Editing a minibinder against a Flavobacteriia GLPGLI family protein

Target, a GLPGLI family protein from Flavobacteriia: MRKTIFLILILQSSLTFAQIQQYFFVDDVEVVEYLYVKICIGENGETISVTEIPERTTYKNKDIIQQIIEYRKGIDFLPGSKFSNQCFDYPFTIVNSKYESMTEMDSNCVAEFGKGKYRYINPEYRDVKIKRRKRKQIEKTKDSKSVYKIEWISPCNYVLTYLKVSKPEYEYLIGQKIDVKIIDVLENGNYVYYSNLSDRTYGFGEMEKL

Starting minibinder, 67 residues: MILRLRMPNGEERTIRTFARSPNEADLPTEEAKELIIEEAIAIARGHGAKELTFTFNGVEYTFDLER

Structure prediction before any mutation:
């Protein structure tokens, strides 16, 4: 069997990713934690299994984890679904219920956070280095670079516009805007944010100023 | 996005959802639309809803799930 044929089959099995994340609001996290599961879908669109991925999971309440797993087991696709006959990793984002409103702070966030170096707290993005200047933000990893225009449209609300990306698969993002609202500042100086990109991609997270 | 579900008994439920982050290999908006609709319908059917309404990219979608 040739490597090209085997590689094509692997790529096809990975083309269908879940596009929707459900958020759960709880009282037993400080800000945000993550539950990662592997979901396997049968040939008729039915959910065959939902299994925790412990090495990617940061949330610790086993009872709530099991409740989320049982909830997801009750969700099936219809026969003929593009999700059929696949397994994929799926994150559940588990947020402190005090952030459910996702309301922008009434504060002078831009005075503190308008410039500097930053890091995402989410372990999945730990290697991203962020440099923020008055009108630009640069995000870099070992293998990638993105450059944004940054504009503060209110004291705790900034917009990032993609100016440059280093990876071809992200070139469709150029010109698109991410709206970011700062919704809390923690005692340790980190800020909590809610972001969105043109009604299709949303994020929730915590940012550390370096 | 918010999924609005109408249950057989007339109760309305809302489910707060988010699309994946761009840096998690999200498909472009047009390519993702079919998958998002399929996932939203699956979630709504899992709740036993008879109707699903949501807004995506400025367009409101309504699905009759009794069929």
């Amino acid at each position: 069997m040739r490597k090209t044929i085997f590689l094509i089959l692997i790529l096809q099995s990975s083309l269908t990713f879940a596009q929707i994340q459900q958020y759960f609001f709880v009282d037993d996290v400080e800000v945000v934690e993550y539950l990662y599961v592997k979901i396997c879908i049968g040939e008729n669109g039915e959910t065959i299994s939902v299994t925790e991925i412990p090495e990617r999971t940061t949330y610790k309440n086993k009872d709530i984890i099991q409740q989320i797993i049982e909830y997801r087991k009750g969700i099936d696709f219809l026969p003929g679904s593009k999700f059929s006959n696949q397994c994929f990793d799926y994150p559940f984002t588990i947020v402190n219920s005090k952030y459910e409103s996702m309301t922008e702070m009434d504060s002078n966030c831009v005075a503190e956070f308008g410039k500097g170096k930053y890091r995402y707290i989410n372990p999945e993005y730990r290697d991203v280095k962020i440099k923020r200047r008055k009108r630009k933000q640069i995000e870099k990893t070992k293998d990638s670079k993105s450059v944004y225009k940054i504009e503060w449209i209110s004291p705790c609300n900034y917009v990032l516009t993609y100016l440059k990306v280093s990876k071809p698969e992200y070139e469709y993002l150029i010109g698109q805007k991410i709206d970011v609202k700062i919704i809390d500042v923690l005692e340790n100086g980190n800020y909590v944010y809610y972001s969105n990109l043109s009604d299709r991609t949303y994020g929730f997270g915590e940012m550390e100023k370096l | 996005m918010i999924l609005r579900l109408r249950m057989p008994n007339g109760e309305e439920r809302t489910i707060r959802t988010f699309a994946r982050s761009p840096n998690e290999a999200d498909l472009p908006t047009e390519e993702a639309k079919e998958l998002i609709i399929e996932e939203a319908i699956a979630i709504a059917r899992g709740h036993g809803a008879k109707e699903l309404t949501f807004t995506f990219n400025g367009v409101e979608y309504t699905f009759d799930l009794e069929r």

At the starting site, the binder's second strand pairs with the target's backbone at Q19 and Q21, while its first helix lies against target I20 and a loop carrying F77, S81, K82 and F83. All structures and effects on binding described here are computed, and none comes from a laboratory test. Each design makes one edit to the best so far, called the incumbent.

1. Does E38->W hurt binding? Prediction: Yes, severely. In the first helix, binder E38 hydrogen-bonds to target S81 and the backbone of K82, and rests against F83. Tryptophan touches target L78 and S81 but makes neither bond, and binder E24 also loses its hydrogen bond to target Y125. A bulky ring seems a poor substitute for a carboxylate that accepts hydrogen bonds from this loop. The starting design remains the incumbent.

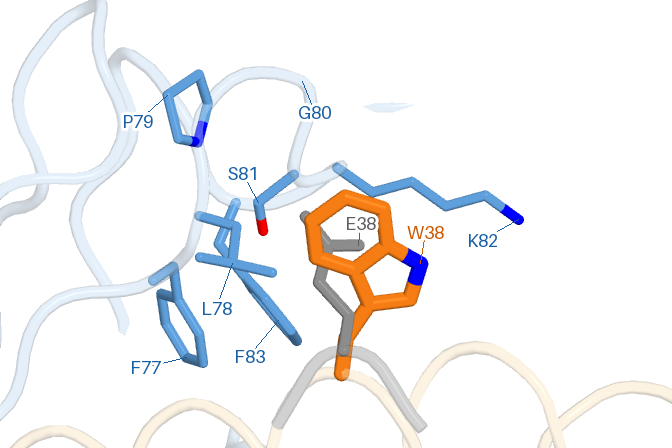
E38->W beside target L78, S81, K82 and F83, with the old side chain gray, the new one orange and target residues blue. Throughout, dashed lines are the polar contacts of just the one model drawn; the text goes by what most predictions agree on, which may be fewer bonds.

2. Does the A42->K variant retain less affinity than the incumbent? Prediction: Yes, far less. Binder A42, a turn further along the helix, sets its methyl group against target F77. With lysine, the binder cannot be placed reliably, so there are no new contacts to interpret. A long, charged side chain probably fits badly against this aromatic surface. A42 stays.

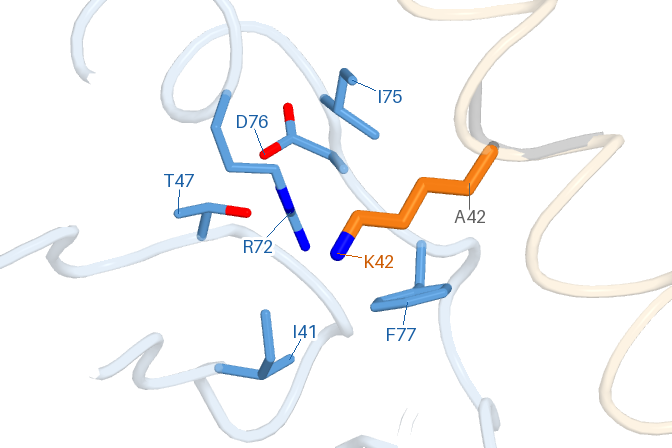
A42->K, with the variant laid onto the earlier design's pose, near target R72, I75, D76 and F77.

3. Should A42->Y be considered a gain-of-binding edit? Prediction: No, it loses a great deal of binding. Tyrosine could in principle stack with target F77, the ring that alanine touches, but again no dependable arrangement of the complex emerges. Since a charged and an aromatic replacement both fare so badly, size is the likely shared problem. The edit is dropped.

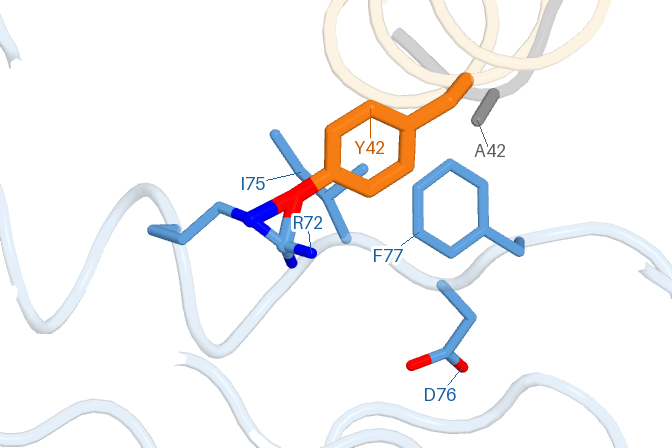
A42->Y with target R72, I75, D76 and F77.

4. Would the L35->M variant outcompete the incumbent for the target? Prediction: Yes, plausibly it would. Leucine at this helix position contacts target T16, Q19, K82 and F83. Methionine keeps K82 and F83 and exchanges the others for F17 and A18. Its flexible, unbranched chain may settle more easily between the phenylalanines. Among other adjustments, binder E39 gains a hydrogen bond to target Y90. This design becomes the incumbent.

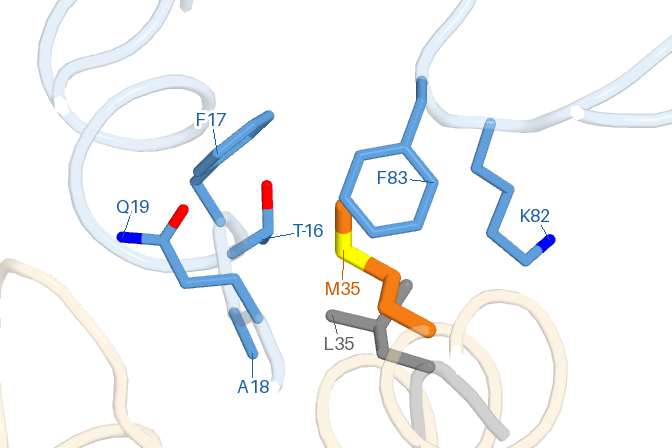
L35->M among target T16, F17, A18, Q19, K82 and F83.

5. Does I43->L hurt binding? Prediction: No, binding is essentially unchanged. Binder I43, in the first helix, lies against target I20 and I75; leucine keeps I75 and meets Q22 instead of I20. Hydrogen bonds elsewhere are both gained and lost. The two equally sized hydrophobic side chains appear to serve about equally well, and the incumbent keeps I43.

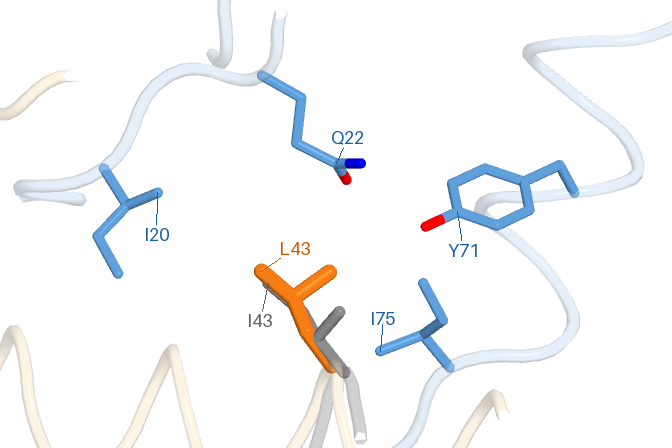
I43->L near target I20, Q22, Y71 and I75.

6. Does the M1->R variant retain less affinity than the incumbent? Prediction: Yes, it retains less. Binder M1, at the start of the first strand, makes a nonpolar contact with target I20. Arginine instead brings a positive charge close to target R200. The binder shifts, and its R16 loses a hydrogen bond to the backbone of target E100. Repulsion between like charges is a reasonable explanation. M1 stays.

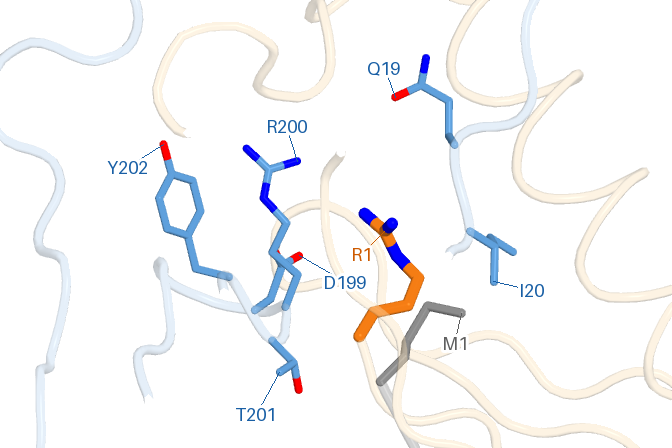
M1->R with target I20, D199, R200 and Y202.

7. Should N23->R be considered a gain-of-binding edit? Prediction: No, it is neutral. Binder N23 sits in a loop and only grazes target Y170. Arginine reaches target V128 and makes a backbone hydrogen bond with Y170, but binder E39 loses its contacts with target F77 and Y90. Gains around the loop may be offset by losses along the helix. The edit is not carried forward.

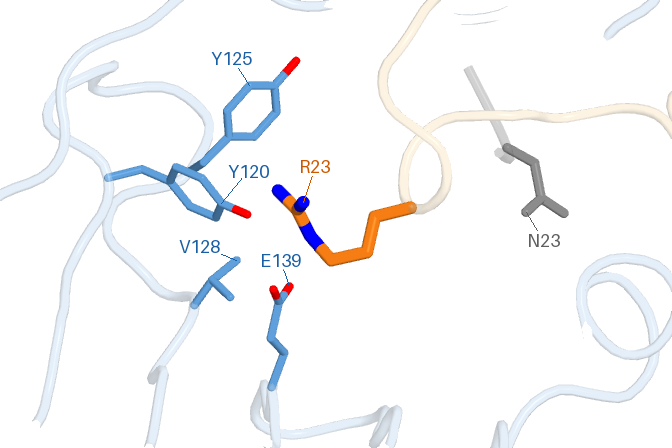
N23->R, with the old binder laid onto the new pose, near target Y120, Y125, V128 and E139.

8. Would the T17->A variant outcompete the incumbent? Prediction: Yes, it plausibly would. In the second strand, binder T17 touches target I20 and Q22, whereas alanine touches only Q22. Elsewhere, binder A25 gains a backbone hydrogen bond with target Y172, and binder R45 meets target L78. The local contacts alone do not explain the gain, though a smaller side chain may let the binder seat itself better. The new incumbent carries L35->M/T17->A.

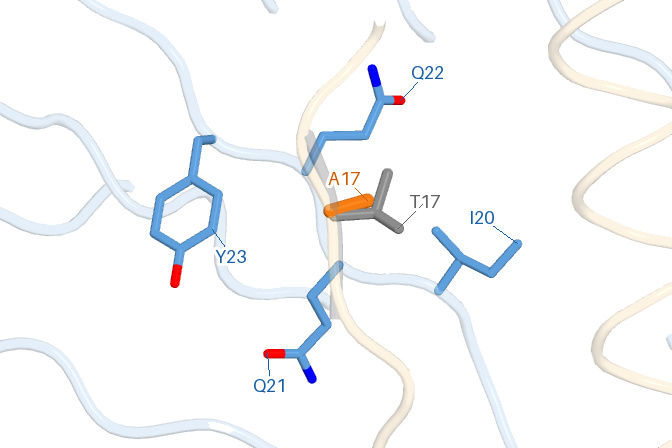
T17->A alongside target I20, Q21, Q22 and Y23.

9. Does A42->G hurt binding? Prediction: Yes, it does. Without the methyl group, this position loses target F77 and only brushes I75 and D76. The salt bridge from binder E34 to target K82 also disappears. Glycine probably leaves a gap and may loosen the helix. Taken with lysine and tyrosine, this suggests a space suited to about one methyl group. A42 stays.

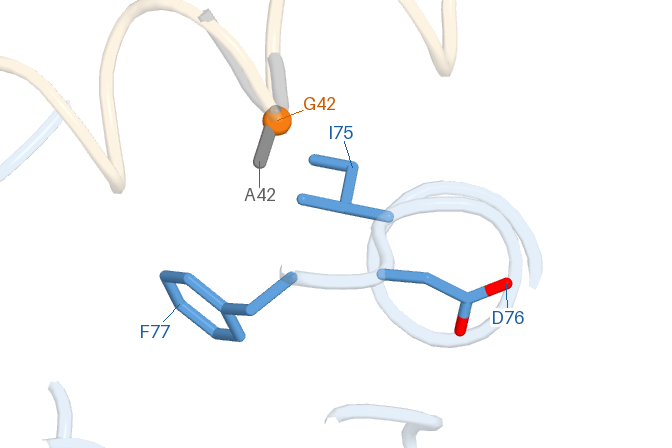
A42->G next to target I75, D76 and F77.

10. Does the R16->F variant retain less affinity than the incumbent? Prediction: No, it retains about the same. Either residue in the second strand pairs with the backbone of target Y23 and lies against Y23, F25 and M102. Phenylalanine gives up arginine's hydrogen bond to the backbone of target E100, so strand pairing and nonpolar contact seem to matter more here than charge. The incumbent keeps R16.

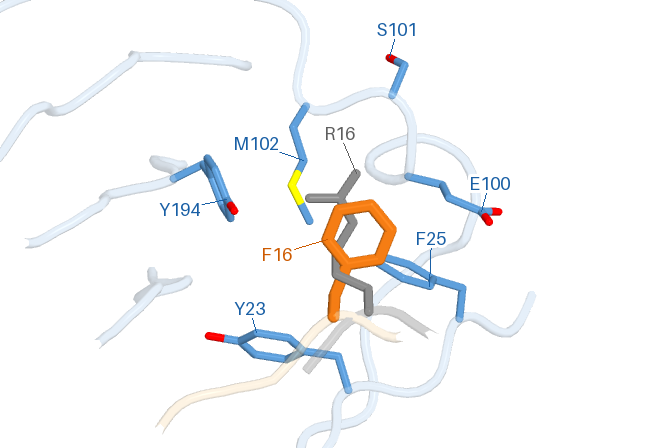
R16->F among target Y23, F25, E100 and M102.

11. Should S21->A be considered a gain-of-binding edit? Prediction: No, it loses binding. Binder S21, in the loop after the second strand, hydrogen-bonds to the backbone of target F17. Alanine has no hydroxyl and simply touches target A18, while binder D26 and E31 both lose contact with target T16. The serine probably helps hold this stretch of the target against the binder, and it is retained.

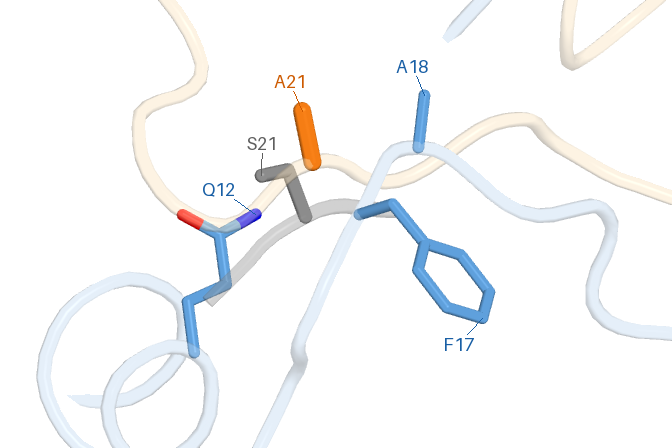
S21->A with target Q12, F17 and A18.

12. Would the M35->L variant outcompete the incumbent? Prediction: No, plausibly it would lose by a wide margin. Restoring leucine, now with A17 in the binder, trades target F17 and A18 back for T16 and Q19. The hydrogen bond from binder S21 to target F17 goes too. This agrees with design 4 and suggests that methionine's reach toward F17 supports neighboring contacts. M35 stays.

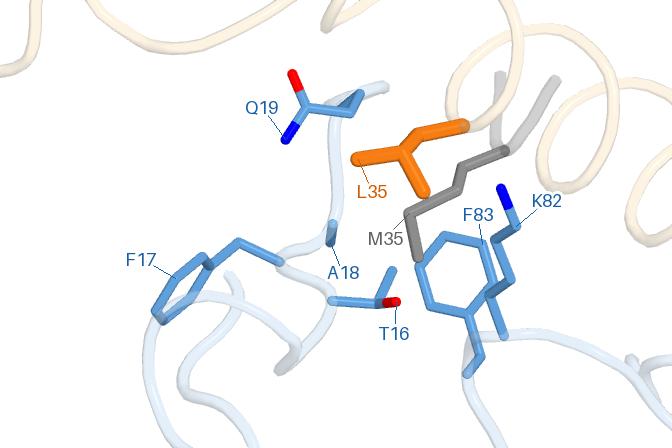
M35->L among target T16, F17, A18, Q19, K82 and F83.

13. Does E38->D hurt binding? Prediction: No, it makes essentially no difference. The shorter aspartate keeps the hydrogen bond to target S81, though it gives up glutamate's close fit against S81 and K82 and its bond to the K82 backbone. Set beside the tryptophan result, this points to the S81 hydrogen bond as the more important interaction. The incumbent keeps E38.

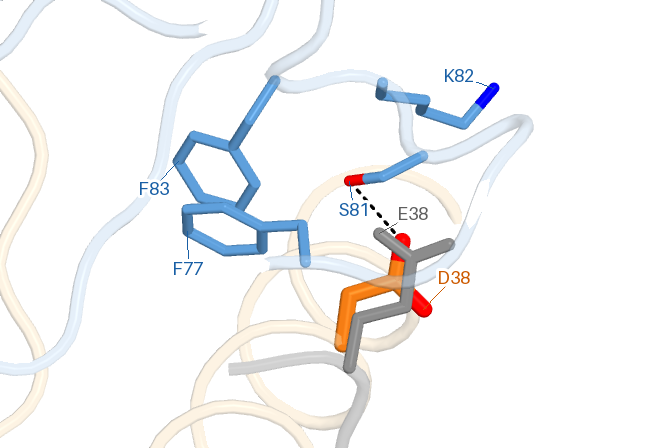
E38->D beside target F77, S81, K82 and F83.

14. Does the F18->T variant retain less affinity than the incumbent? Prediction: No, it holds more. Binder F18, in the second strand, pairs with the backbone of target Q21 and spreads its ring over Q21, Y23 and Y202. Threonine preserves the pairing and the Y202 contact, and adds a hydrogen bond to the Y202 backbone. That bond, perhaps helped by threonine's preference for strands, appears to outweigh the lost ring contacts. The incumbent now carries L35->M/T17->A/F18->T.

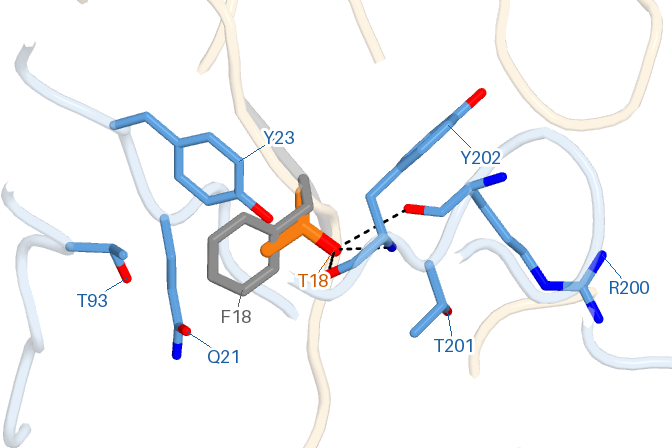
F18->T near target Q21, Y23, T201 and Y202.

15. Should E38->M be considered a gain-of-binding edit? Prediction: No, binding weakens. Glutamate rests against target F77 and S81 and hydrogen-bonds to S81 and the K82 backbone. Methionine, though similar in length, makes neither bond and only skims F77, S81 and F83. With aspartate tolerated and both hydrophobic replacements disfavored, this target loop seems to need a good hydrogen-bond acceptor. E38 stays.

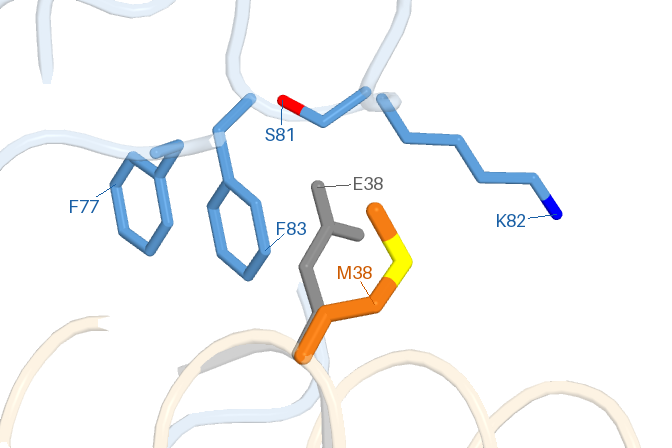
E38->M with target F77, S81, K82 and F83.

16. Would the T18->W variant outcompete the incumbent? Prediction: No, plausibly it would lose. Tryptophan maintains the strand pairing with target Q21 and touches Y202 and G203, but lacks threonine's bond to the Y202 backbone. Binder N57 and G58 also lose their backbone hydrogen bonds with target D199. As with phenylalanine, a large ring seems worth less here than a well-placed hydroxyl. T18 stays.

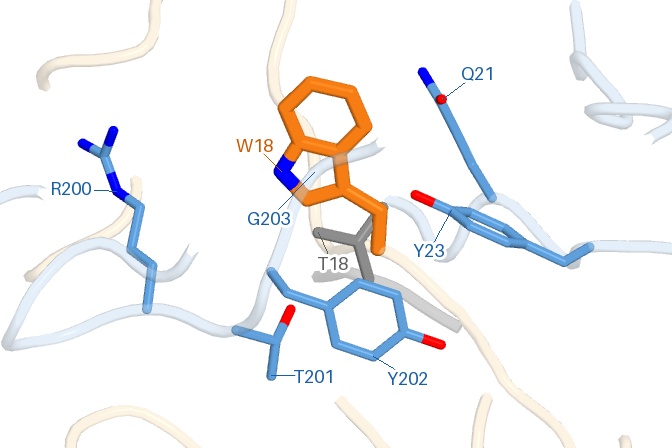
T18->W near target Q21, Y23, Y202 and G203.

The best overall is design 14, carrying T17->A/F18->T/L35->M. It is predicted to bind far better than the starting design, and its interface is modelled with confidence.

Final sequence: MILRLRMPNGEERTIRATARSPNEADLPTEEAKEMIIEEAIAIARGHGAKELTFTFNGVEYTFDLER

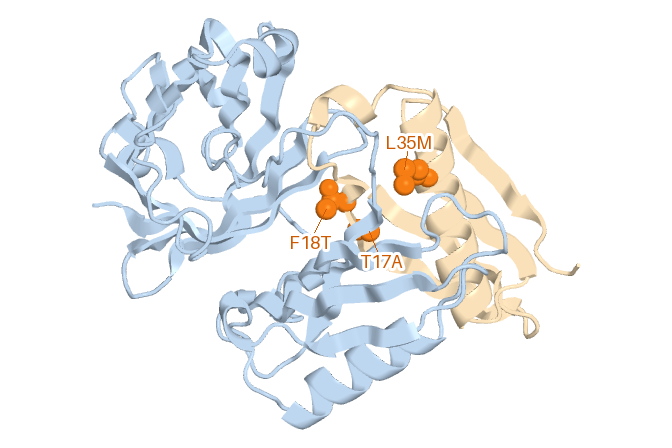
The whole final complex, with the target pale blue, the binder pale orange and the side chains changed by T17->A/F18->T/L35->M as orange spheres.

What does this target want from a binder? The predictions favor a strand whose positions 16, 18 and 20 pair with the backbone of target Y23, Q21 and Q19. On that strand, they prefer alanine to threonine at 17, and at 18 a threonine that can hydrogen-bond to the backbone of target Y202. Binder position 16 accepts arginine or phenylalanine, both able to cover target Y23, F25 and M102. Just beyond the strand, they favor serine at 21, bonded to the backbone of target F17.

Along the binder's helix, the predictions favor methionine at 35 against target F17 and F83, an acidic residue at 38 to bond with target S81, and alanine at 42 against target F77. Either isoleucine or leucine serves at 43. The binder choices they disfavor are arginine at 1 near target R200, aromatic bulk at 18, loss of the hydroxyl at 21, leucine at 35, hydrophobic replacements at 38, and either glycine or a large side chain at 42.